Fitting a nanobody to a strand surface of a Lutimonas META domain

The site on this META domain-containing protein from Lutimonas posed a mixed chemical problem. Its strands presented glycines, an alanine and aromatic rings, bordered by acidic residues and lysines. A binder had to cover the nonpolar parts without burying the nearby charges unpaired.

Target sequence: MKYLLFVLTLALTTMNPDKEGSELMKEWKVIKIKGVEKLSSSPTIEFQKEDSKAGGFAGCNNYFSTYKLSGNTLSFGNTGSTRKMCPDMSVENAFLNLLPRIARYEIVKKELYLYDQTDEILITAISQ

Starting nanobody: EVQLVESGGGLVQAGGSLRLSCVASGITLSKFLVAWYRQPPGNERDWVATIRKEVLDYADSVKGRFTVSRDNAKNTLYLQMNSLEPEDTATYYCWDFTKDIWGQGTLVTVSS

Computed backbone of the complex, before any changes:
Amino acid sequence: MKYLLFVLTLALTTMNPDKEGSELMKEWKVIKIKGVEKLSSSPTIEFQKEDSKAGGFAGCNNYFSTYKLSGNTLSFGNTGSTRKMCPDMSVENAFLNLLPRIARYEIVKKELYLYDQTDEILITAISQ
Amino acid sequence: EVQLVESGGGLVQAGGSLRLSCVASGITLSKFLVAWYRQPPGNERDWVATIRKEVLDYADSVKGRFTVSRDNAKNTLYLQMNSLEPEDTATYYCWDFTKDIWGQGTLVTVSS
């Protein structure tokens, strides 16, 4: 009796460490921030693979942070920034206050979605 | 050895100019973010100027007087300081974001 056992190998794509998060390693322009109806300025996010650095424009100042990445789990470390005051700080304040809450990401086509631990969307960005 | 070395500081009269250099060795200067900071005597280190990718930004106190630039072929960050004032007296440091390293600093003294 021939019985062909179809082992559906769930392809555990062994993640190549050199390729982990490669789609994330772009410059992202923020287009939505939770709790902000209109963006008077557009924050940016760029991830560097070397030394796990991240940073960009926060809405007024430049900011810099580190990140940890494992699969689609993403978290930011302590964030520093330059110390300029702008007439409208509201976008920067909202953006920087959400960074510590990020726990996961997803990329769909050219859009980056950043979620908290409850899968609430905190930040939406588009690739440049 | 990985290091940043500032040079070009010195004593200058008010209204004068200086050009500071920061040469990186053992690394390539971050293409993402590099900056100049300064520490006035008895004060904390203050931000002066940043190059983020190709975007230049300046503290309000130096805007219009200072120009930051880089030469990637020489792996060097520059600060052109014009119309110097006594309050510009400080030790000037360069900073590389990617490696999170500072230079040893170069002293600028502006006399009235």
């Amino acid at each position: 009796m021939k019985y062909l056992l179809f082992v559906l190998t769930l392809a555990l794509t062994t993640m190549n460490p050199d390729k982990e998060g490669s789609e994330l390693m772009k410059e992202w322009k923020v287009i939505k921030i939770k709790g902000v109806e209109k963006l008077s300025s557009s924050p940016t996010i760029e991830f560097q693979k070397e030394d796990s650095k991240a940073g960009g424009f926060a809405g007024c100042n430049n900011y810099f942070s580190t990140y940890k990445l494992s699969g689609n789990t993403l978290s930011f470390g302590n964030t520093g920034s330059t110390r300029k005051m702008c007439p409208d700080m509201s976008v920067e304040n909202a953006f920087l206050n959400l960074l510590p809450r990020i726990a996961r990401y997803e990329i769909v086509k050219k859009e980056l979605y950043l979620y908290d631990q409850t899968d609430e969307i905190l930040i939406t960005a588009i690739s440049q | 050895e990985v290091q940043l070395v500032e040079s070009g500081g010195g004593l200058v009269q008010a209204g004068g100019s200086l050009r500071l250099s920061c040469v990186a060795s053992g690394i390539t200067l971050s293409k993402f973010l590099v900056a100049w900071y300064r520490q006035p005597p008895g004060n904390e280190r203050d931000w002066v100027a940043t190059i983020r990718k190709e975007v230049l930004d300046y503290a309000d106190s130096v805007k219009g007087r200072f120009t930051v630039s880089r030469d990637n072929a020489k792996n060097t960050l520059y600060l052109q300081m014009n119309s110097l004032e006594p309050e510009d007296t400080a030790t000037y440091y360069c900073w590389d974001f990617t490696k999170d390293i500072w230079g040893q600093g170069t002293l600028v003294t502006v006399s009235s």

All structures and outcomes here were computed, and none was tested at the bench. Numbering runs sequentially along each chain, with no antibody scheme applied.

At the start, the binder's CDR1 and CDR2 loops lay across the target's strands, while CDR3 reached from target Phe64 to the acidic loop at Glu50 and Asp51. Framework Trp47 rested on target Thr82. Every change below was made in the binder, and each mutant was compared with the parent, the best design up to that point.

Changing phenylalanine 32 to tyrosine was likely a setback for predicted binding. In the parent, this CDR1 ring lay against target Glu46, Gln48 and Gly55, but the mutant could not be placed reliably. A glycine lets a ring come close to the backbone, so there may have been no room or partner for an added hydroxyl.

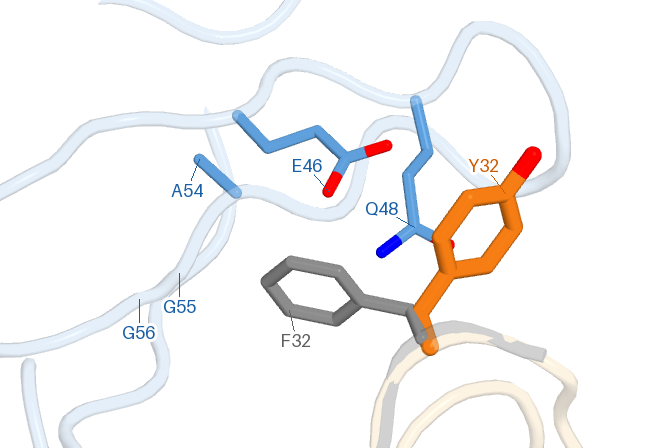
Phenylalanine 32 to tyrosine near target Glu46, Gln48 and Gly55, with the old side chain gray, the new one orange and target residues blue. The close-ups each come from a single predicted structure, whose polar contacts are dashed; the text goes by what most predictions agree on, which may be fewer bonds.

With arginine 52 changed to glutamine, the modelled interaction was disfavoured. The CDR2 arginine had stretched over target Gly56 and Phe57 and hydrogen bonded to Asn62. The mutant had no dependable pose. Glutamine can also donate hydrogen bonds, but probably lacked the reach and broad, flat end of arginine.

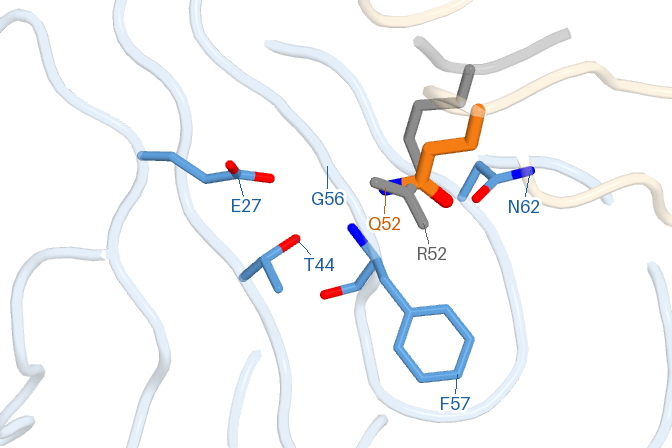
Arginine 52 to glutamine near target Gly56, Phe57 and Asn62.

The combined effect of phenylalanine 32 to aspartate, lysine 53 to glycine and phenylalanine 97 to arginine on predicted binding was strongly negative. The mutant, whose placement was uncertain, gave up the ring over target Gly55, the CDR2 salt bridges to target Glu27 and Glu46, and the CDR3 ring against target Lys53, Ala54 and Phe64. Replacing rings with charges plausibly hurt, though no single change could be blamed.

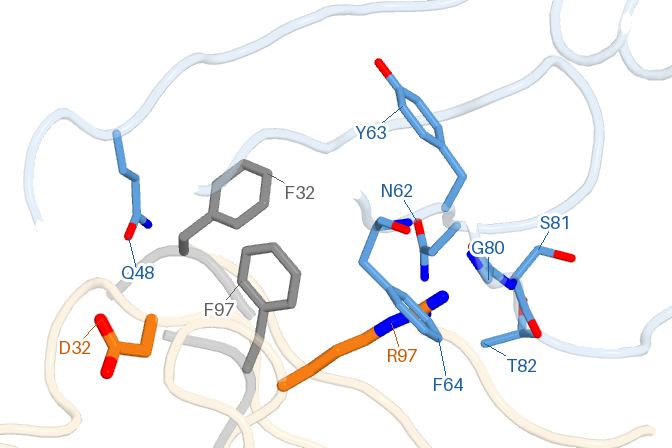
Phenylalanine 97 to arginine and phenylalanine 32 to aspartate, laid onto the parent's pose near target Gln48, Tyr63 and Phe64.

The aspartate 100 to glycine mutant was predicted to bind far more weakly than the parent. This CDR3 aspartate had only grazed target Lys53, which hardly explained the loss of a credible pose. Glycine may have loosened the loop, or removed a useful attraction to that lysine.

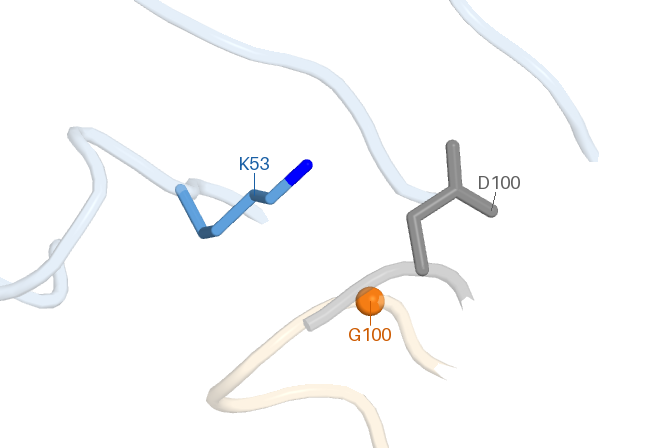
Aspartate 100 to glycine beside target Lys53.

Checked computationally, leucine 33 to isoleucine looked like an upgrade. The CDR1 leucine had merely brushed target Asn62 and Tyr63, whereas isoleucine settled against Phe64, which binder Trp95 and Phe97 also touched. Moving the branch closer to the backbone apparently fitted the same nonpolar bulk better to that ring. This mutant became the parent.

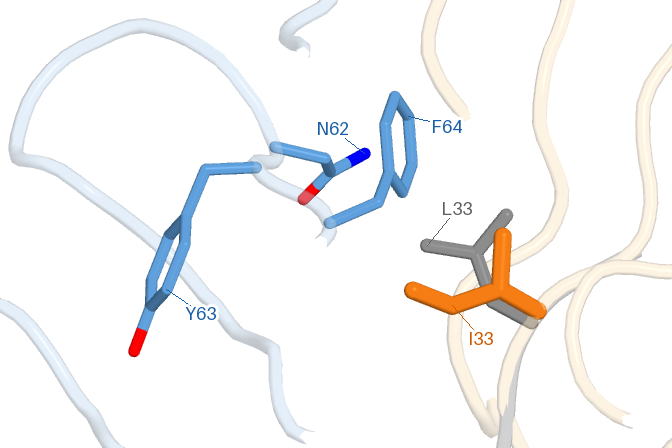
Leucine 33 to isoleucine near target Asn62, Tyr63 and Phe64.

Isoleucine 33 to threonine was likely a large setback for predicted binding. The parent's contact with target Phe64 gave way to an unresolved complex. Threonine branches at the same point but is shorter and polar, suggesting that branching alone was not enough.

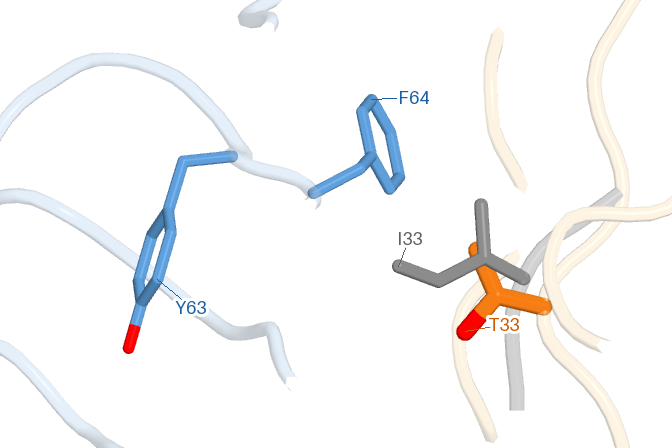
Isoleucine 33 to threonine near target Tyr63 and Phe64.

Under the aspartate 57 to asparagine change, the computed interaction was heavily disfavoured. The CDR2 aspartate had rested against target Lys84 and formed a salt bridge with it, and the mutant found no convincing position. Since asparagine is almost the same size, the missing charge was the most probable cause.

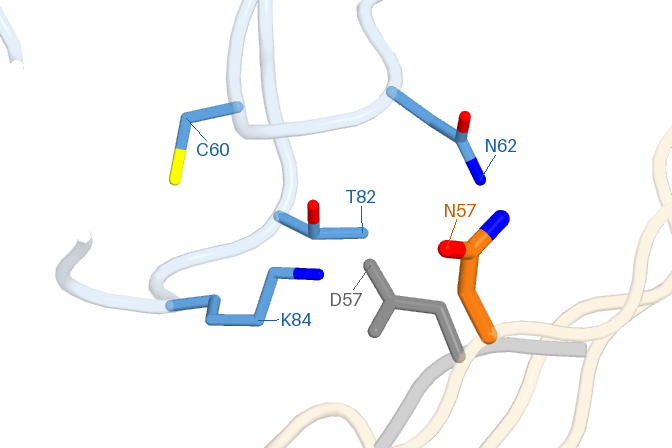
Aspartate 57 to asparagine near target Asn62, Thr82 and Lys84.

The effect of threonine 50 to glutamine on modelled binding was sharply negative. This CDR2 threonine had made only glancing contact with target Asn62 and Thr82, so lost contacts did little to explain why the mutant's pose was unreliable. The longer side chain may have crowded the interface.

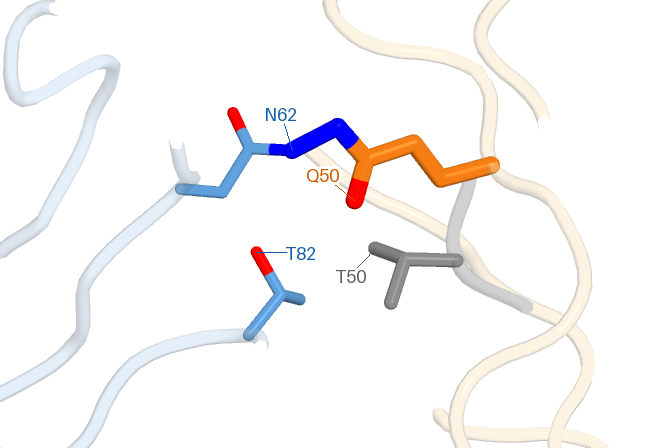
Threonine 50 to glutamine near target Asn62 and Thr82.

Against the parent, the arginine 52 to isoleucine mutant was expected to bind much more weakly. No trustworthy arrangement replaced the arginine's contacts with target Gly56, Phe57 and Asn62. Isoleucine, like glutamine, is shorter and uncharged, and it also cannot hydrogen bond through its side chain, which may explain its heavier penalty.

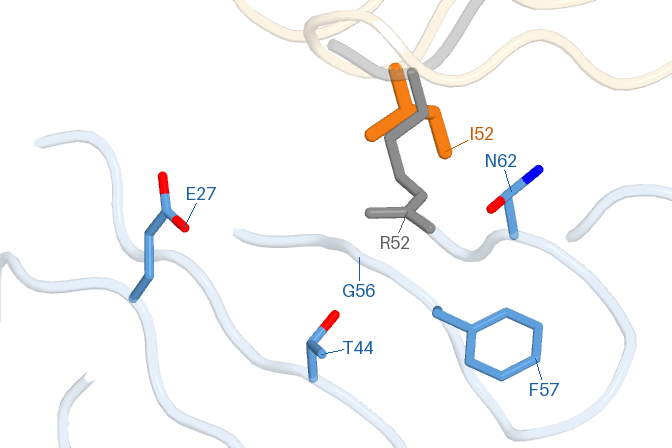
Arginine 52 to isoleucine near target Gly56, Phe57 and Asn62.

In the calculations, tryptophan 95 to isoleucine looked like a major downgrade. The CDR3 tryptophan had leaned on target Phe64, while isoleucine kept no consistent hold on the target. Binder Phe32 gained contact with target Ala54, but binder Phe97 left target Lys53 and Ala54, and binder Thr98 left target Glu50. The large ring seemed to support the loop as well as touch the target.

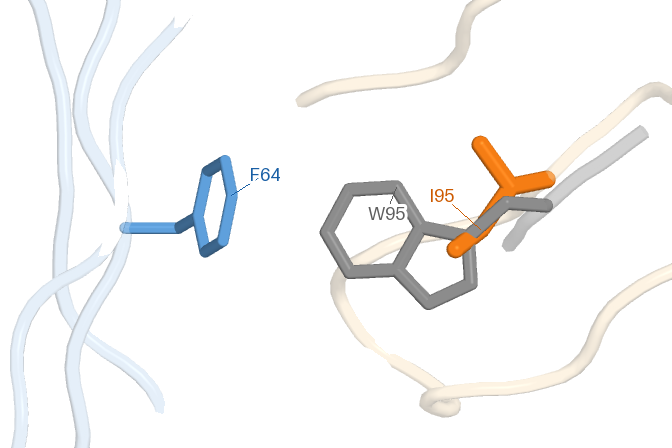
Tryptophan 95 to isoleucine beside target Phe64.

Isoleucine 33 to tryptophan was likely a severe setback for computed binding. Where isoleucine had met target Phe64, no reliable geometry emerged. Taken with leucine and threonine, this suggested a confined space that suited a medium nonpolar side chain of a particular shape.

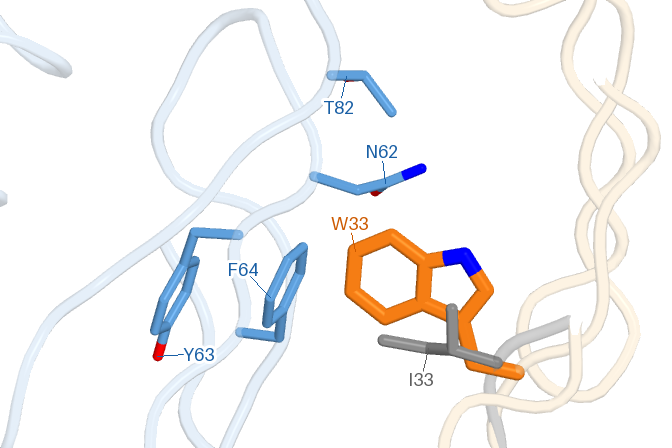
Isoleucine 33 to tryptophan near target Asn62, Tyr63, Phe64 and Thr82.

With threonine 98 changed to valine, the predicted interaction was strongly favoured. This CDR3 threonine had hydrogen bonded to target Gln48 at the start, but in the parent it simply lay against Glu50, as did the valine. Binder Lys99 gained packing against Glu50 and lost its salt bridge to target Asp51. Swapping a seemingly idle hydroxyl for a methyl may have made burial cheaper, although the contacts alone did not explain so large a gain. The change was carried forward.

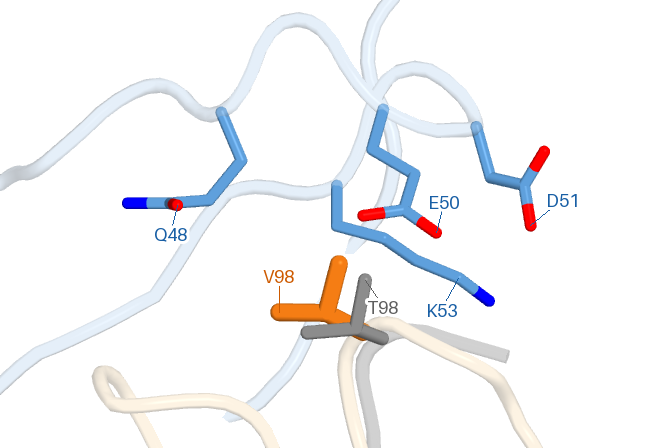
Threonine 98 to valine near target Gln48, Glu50, Asp51 and Lys53.

The effect of phenylalanine 97 to arginine, this time alone, on predicted binding was strongly negative. The ring had covered target Lys53, Ala54 and Phe64, and without it the binder's position was uncertain. Arginine probably suited neither the nonpolar patch nor the positive charge beside it.

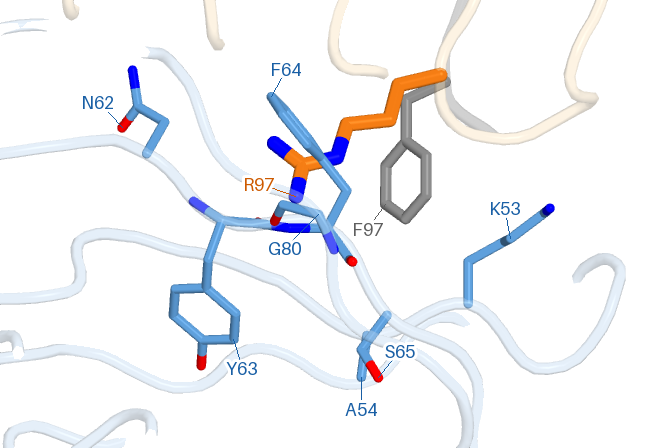
Phenylalanine 97 to arginine, laid onto the parent's pose near target Lys53, Ala54 and Phe64.

The lysine 99 to glycine mutant was predicted to bind more weakly than the parent. The CDR3 lysine had lain along target Glu50 and paired with its charge, whereas glycine only skimmed Asp51. Binder Val98 also lost touch with Glu50, suggesting that the salt bridge helped hold this part of the loop down.

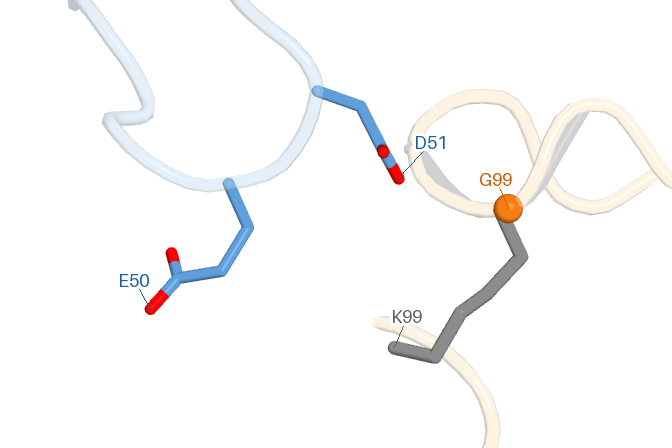
Lysine 99 to glycine near target Glu50 and Asp51.

Modelled together, isoleucine 33 to threonine, phenylalanine 97 to leucine and lysine 99 to arginine looked like a steep downgrade. The parent's residues had engaged target Phe64, Ala54, Lys53 and Glu50, but the mutant had no settled pose. Threonine 33 had already been very costly alone, so little could be inferred about the other changes.

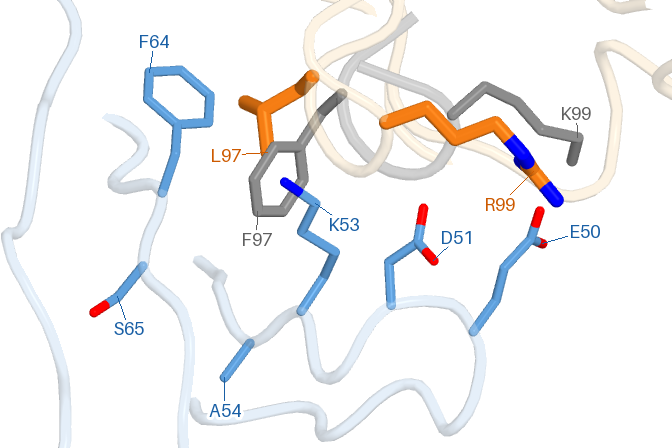
Phenylalanine 97 to leucine and lysine 99 to arginine, laid onto the parent's pose near target Glu50, Lys53 and Phe64.

Changing lysine 31 to proline, lysine 53 to asparagine and valine 55 to isoleucine was likely an improvement in predicted binding. Binder Asn53 hydrogen bonded to target Glu46 in place of the lysine's salt bridges to Glu27 and Glu46, and binder Val98 gained contact with target Lys53. Positions 31 in CDR1 and 55 in CDR2 had no lasting target contact before or after. Proline may have stiffened its loop, but the credit could not be divided. All three changes entered the parent.

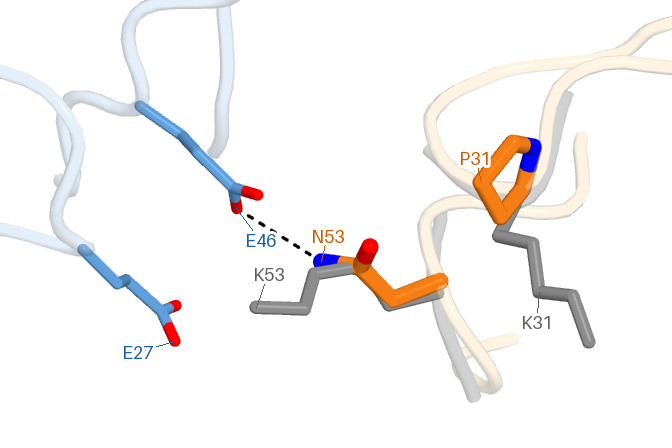
Lysine 53 to asparagine and lysine 31 to proline, with target Glu27 and Glu46.

Under isoleucine 33 to leucine, valine 34 to threonine and valine 98 to serine, the modelled interaction was greatly disfavoured, and no dependable complex formed. Binder Ile33 had touched target Phe64, and Val98 had touched target Glu50 and Lys53, while Val34 in CDR1 had no regular contact. Reversing one earlier gain and restoring a hydroxyl at 98 could both have contributed.

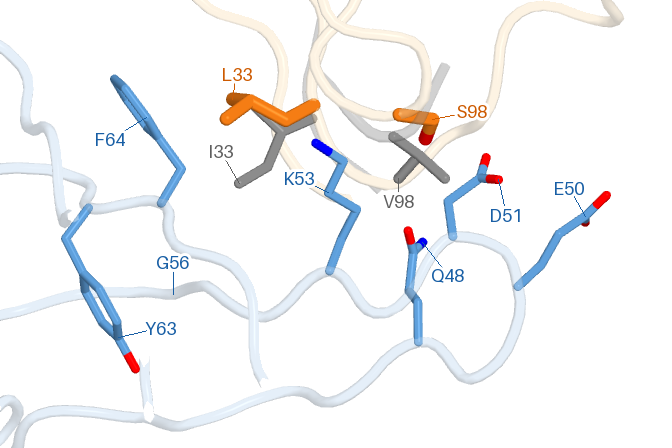
Valine 98 to serine and isoleucine 33 to leucine near target Glu50, Lys53 and Phe64.

The joint effect of phenylalanine 32 to tyrosine, asparagine 53 to isoleucine and phenylalanine 97 to leucine on expected binding was very negative. The mutant could not be positioned with any certainty. It repeated the unfavourable tyrosine over target Gly55, removed the hydrogen bond donor facing target Glu46 and shrank the side chain against target Phe64, so the costs could not be separated.

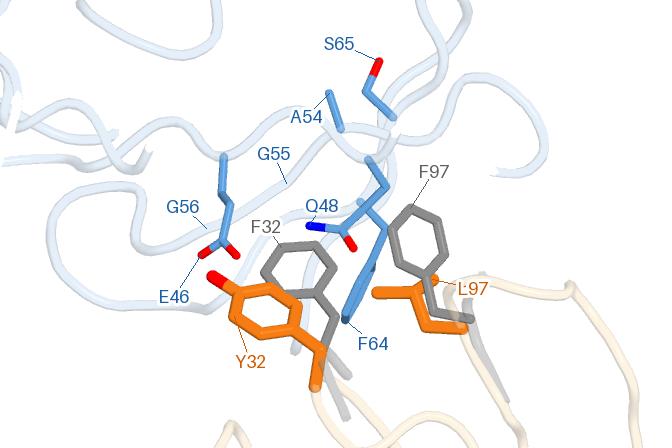
Phenylalanine 32 to tyrosine and phenylalanine 97 to leucine, laid onto the parent's pose near target Glu46, Gly55 and Phe64.

The mutant with phenylalanine 32 to lysine, phenylalanine 97 to leucine and valine 98 to glutamate was predicted to bind far more weakly than the parent. Its pose was undetermined. The rings that had covered target Gly55, Ala54 and Phe64 were gone, and glutamate may have repelled target Glu50, though no change was isolated.

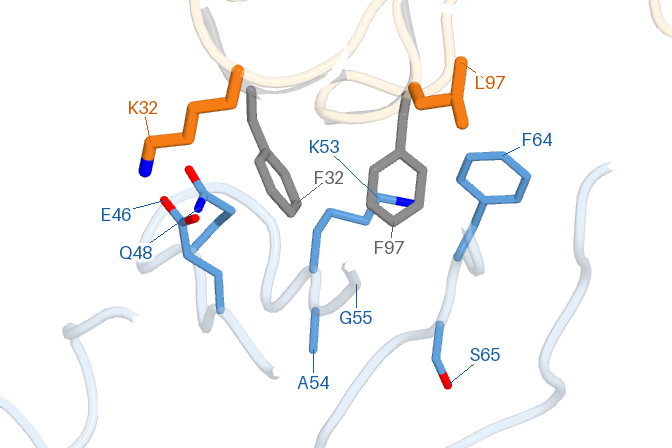
Phenylalanine 32 to lysine and phenylalanine 97 to leucine, laid onto the parent's pose near target Glu46, Gly55 and Phe64.

The best design overall carried Pro31, Ile33, Asn53, Ile55 and Val98. It was predicted to bind far better than the starting nanobody, with a confidently modelled interface.

Final nanobody: EVQLVESGGGLVQAGGSLRLSCVASGITLSPFIVAWYRQPPGNERDWVATIRNEILDYADSVKGRFTVSRDNAKNTLYLQMNSLEPEDTATYYCWDFVKDIWGQGTLVTVSS

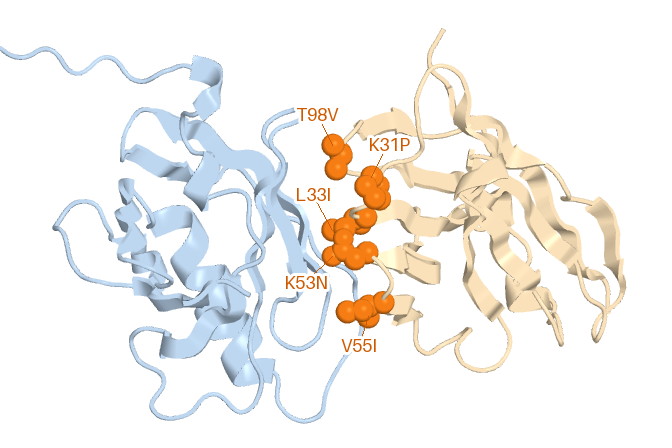
The whole final complex, with the target pale blue, the binder pale orange and side chains that differ from the start shown as orange spheres.

For this target, the predictions favoured a closely fitted nonpolar centre. Target Phe64 was best served by binder Ile33, Trp95 and Phe97, and target Gly55 by the unsubstituted ring of binder Phe32. Binder position 98 preferred valine to threonine beside target Glu50. Framework Trp47 lay on target Thr82 and Arg83 in the final model, but was never varied.

Around that centre, the predictions favoured specific polar partners on the binder: Arg52 reaching across target Gly56 and Phe57 to Asn62, Asp57 for target Lys84, Lys99 for target Glu50, and Asp100, which ended in a salt bridge with target Lys53. A neutral hydrogen bond from binder Asn53 appeared sufficient at target Glu46, though that change was only seen alongside others. The changes to avoid, on these predictions, were adding a hydroxyl or charge to the central nonpolar residues, shrinking Trp95 or Arg52, enlarging positions 33 or 50, and removing the charges at 57, 99 or 100.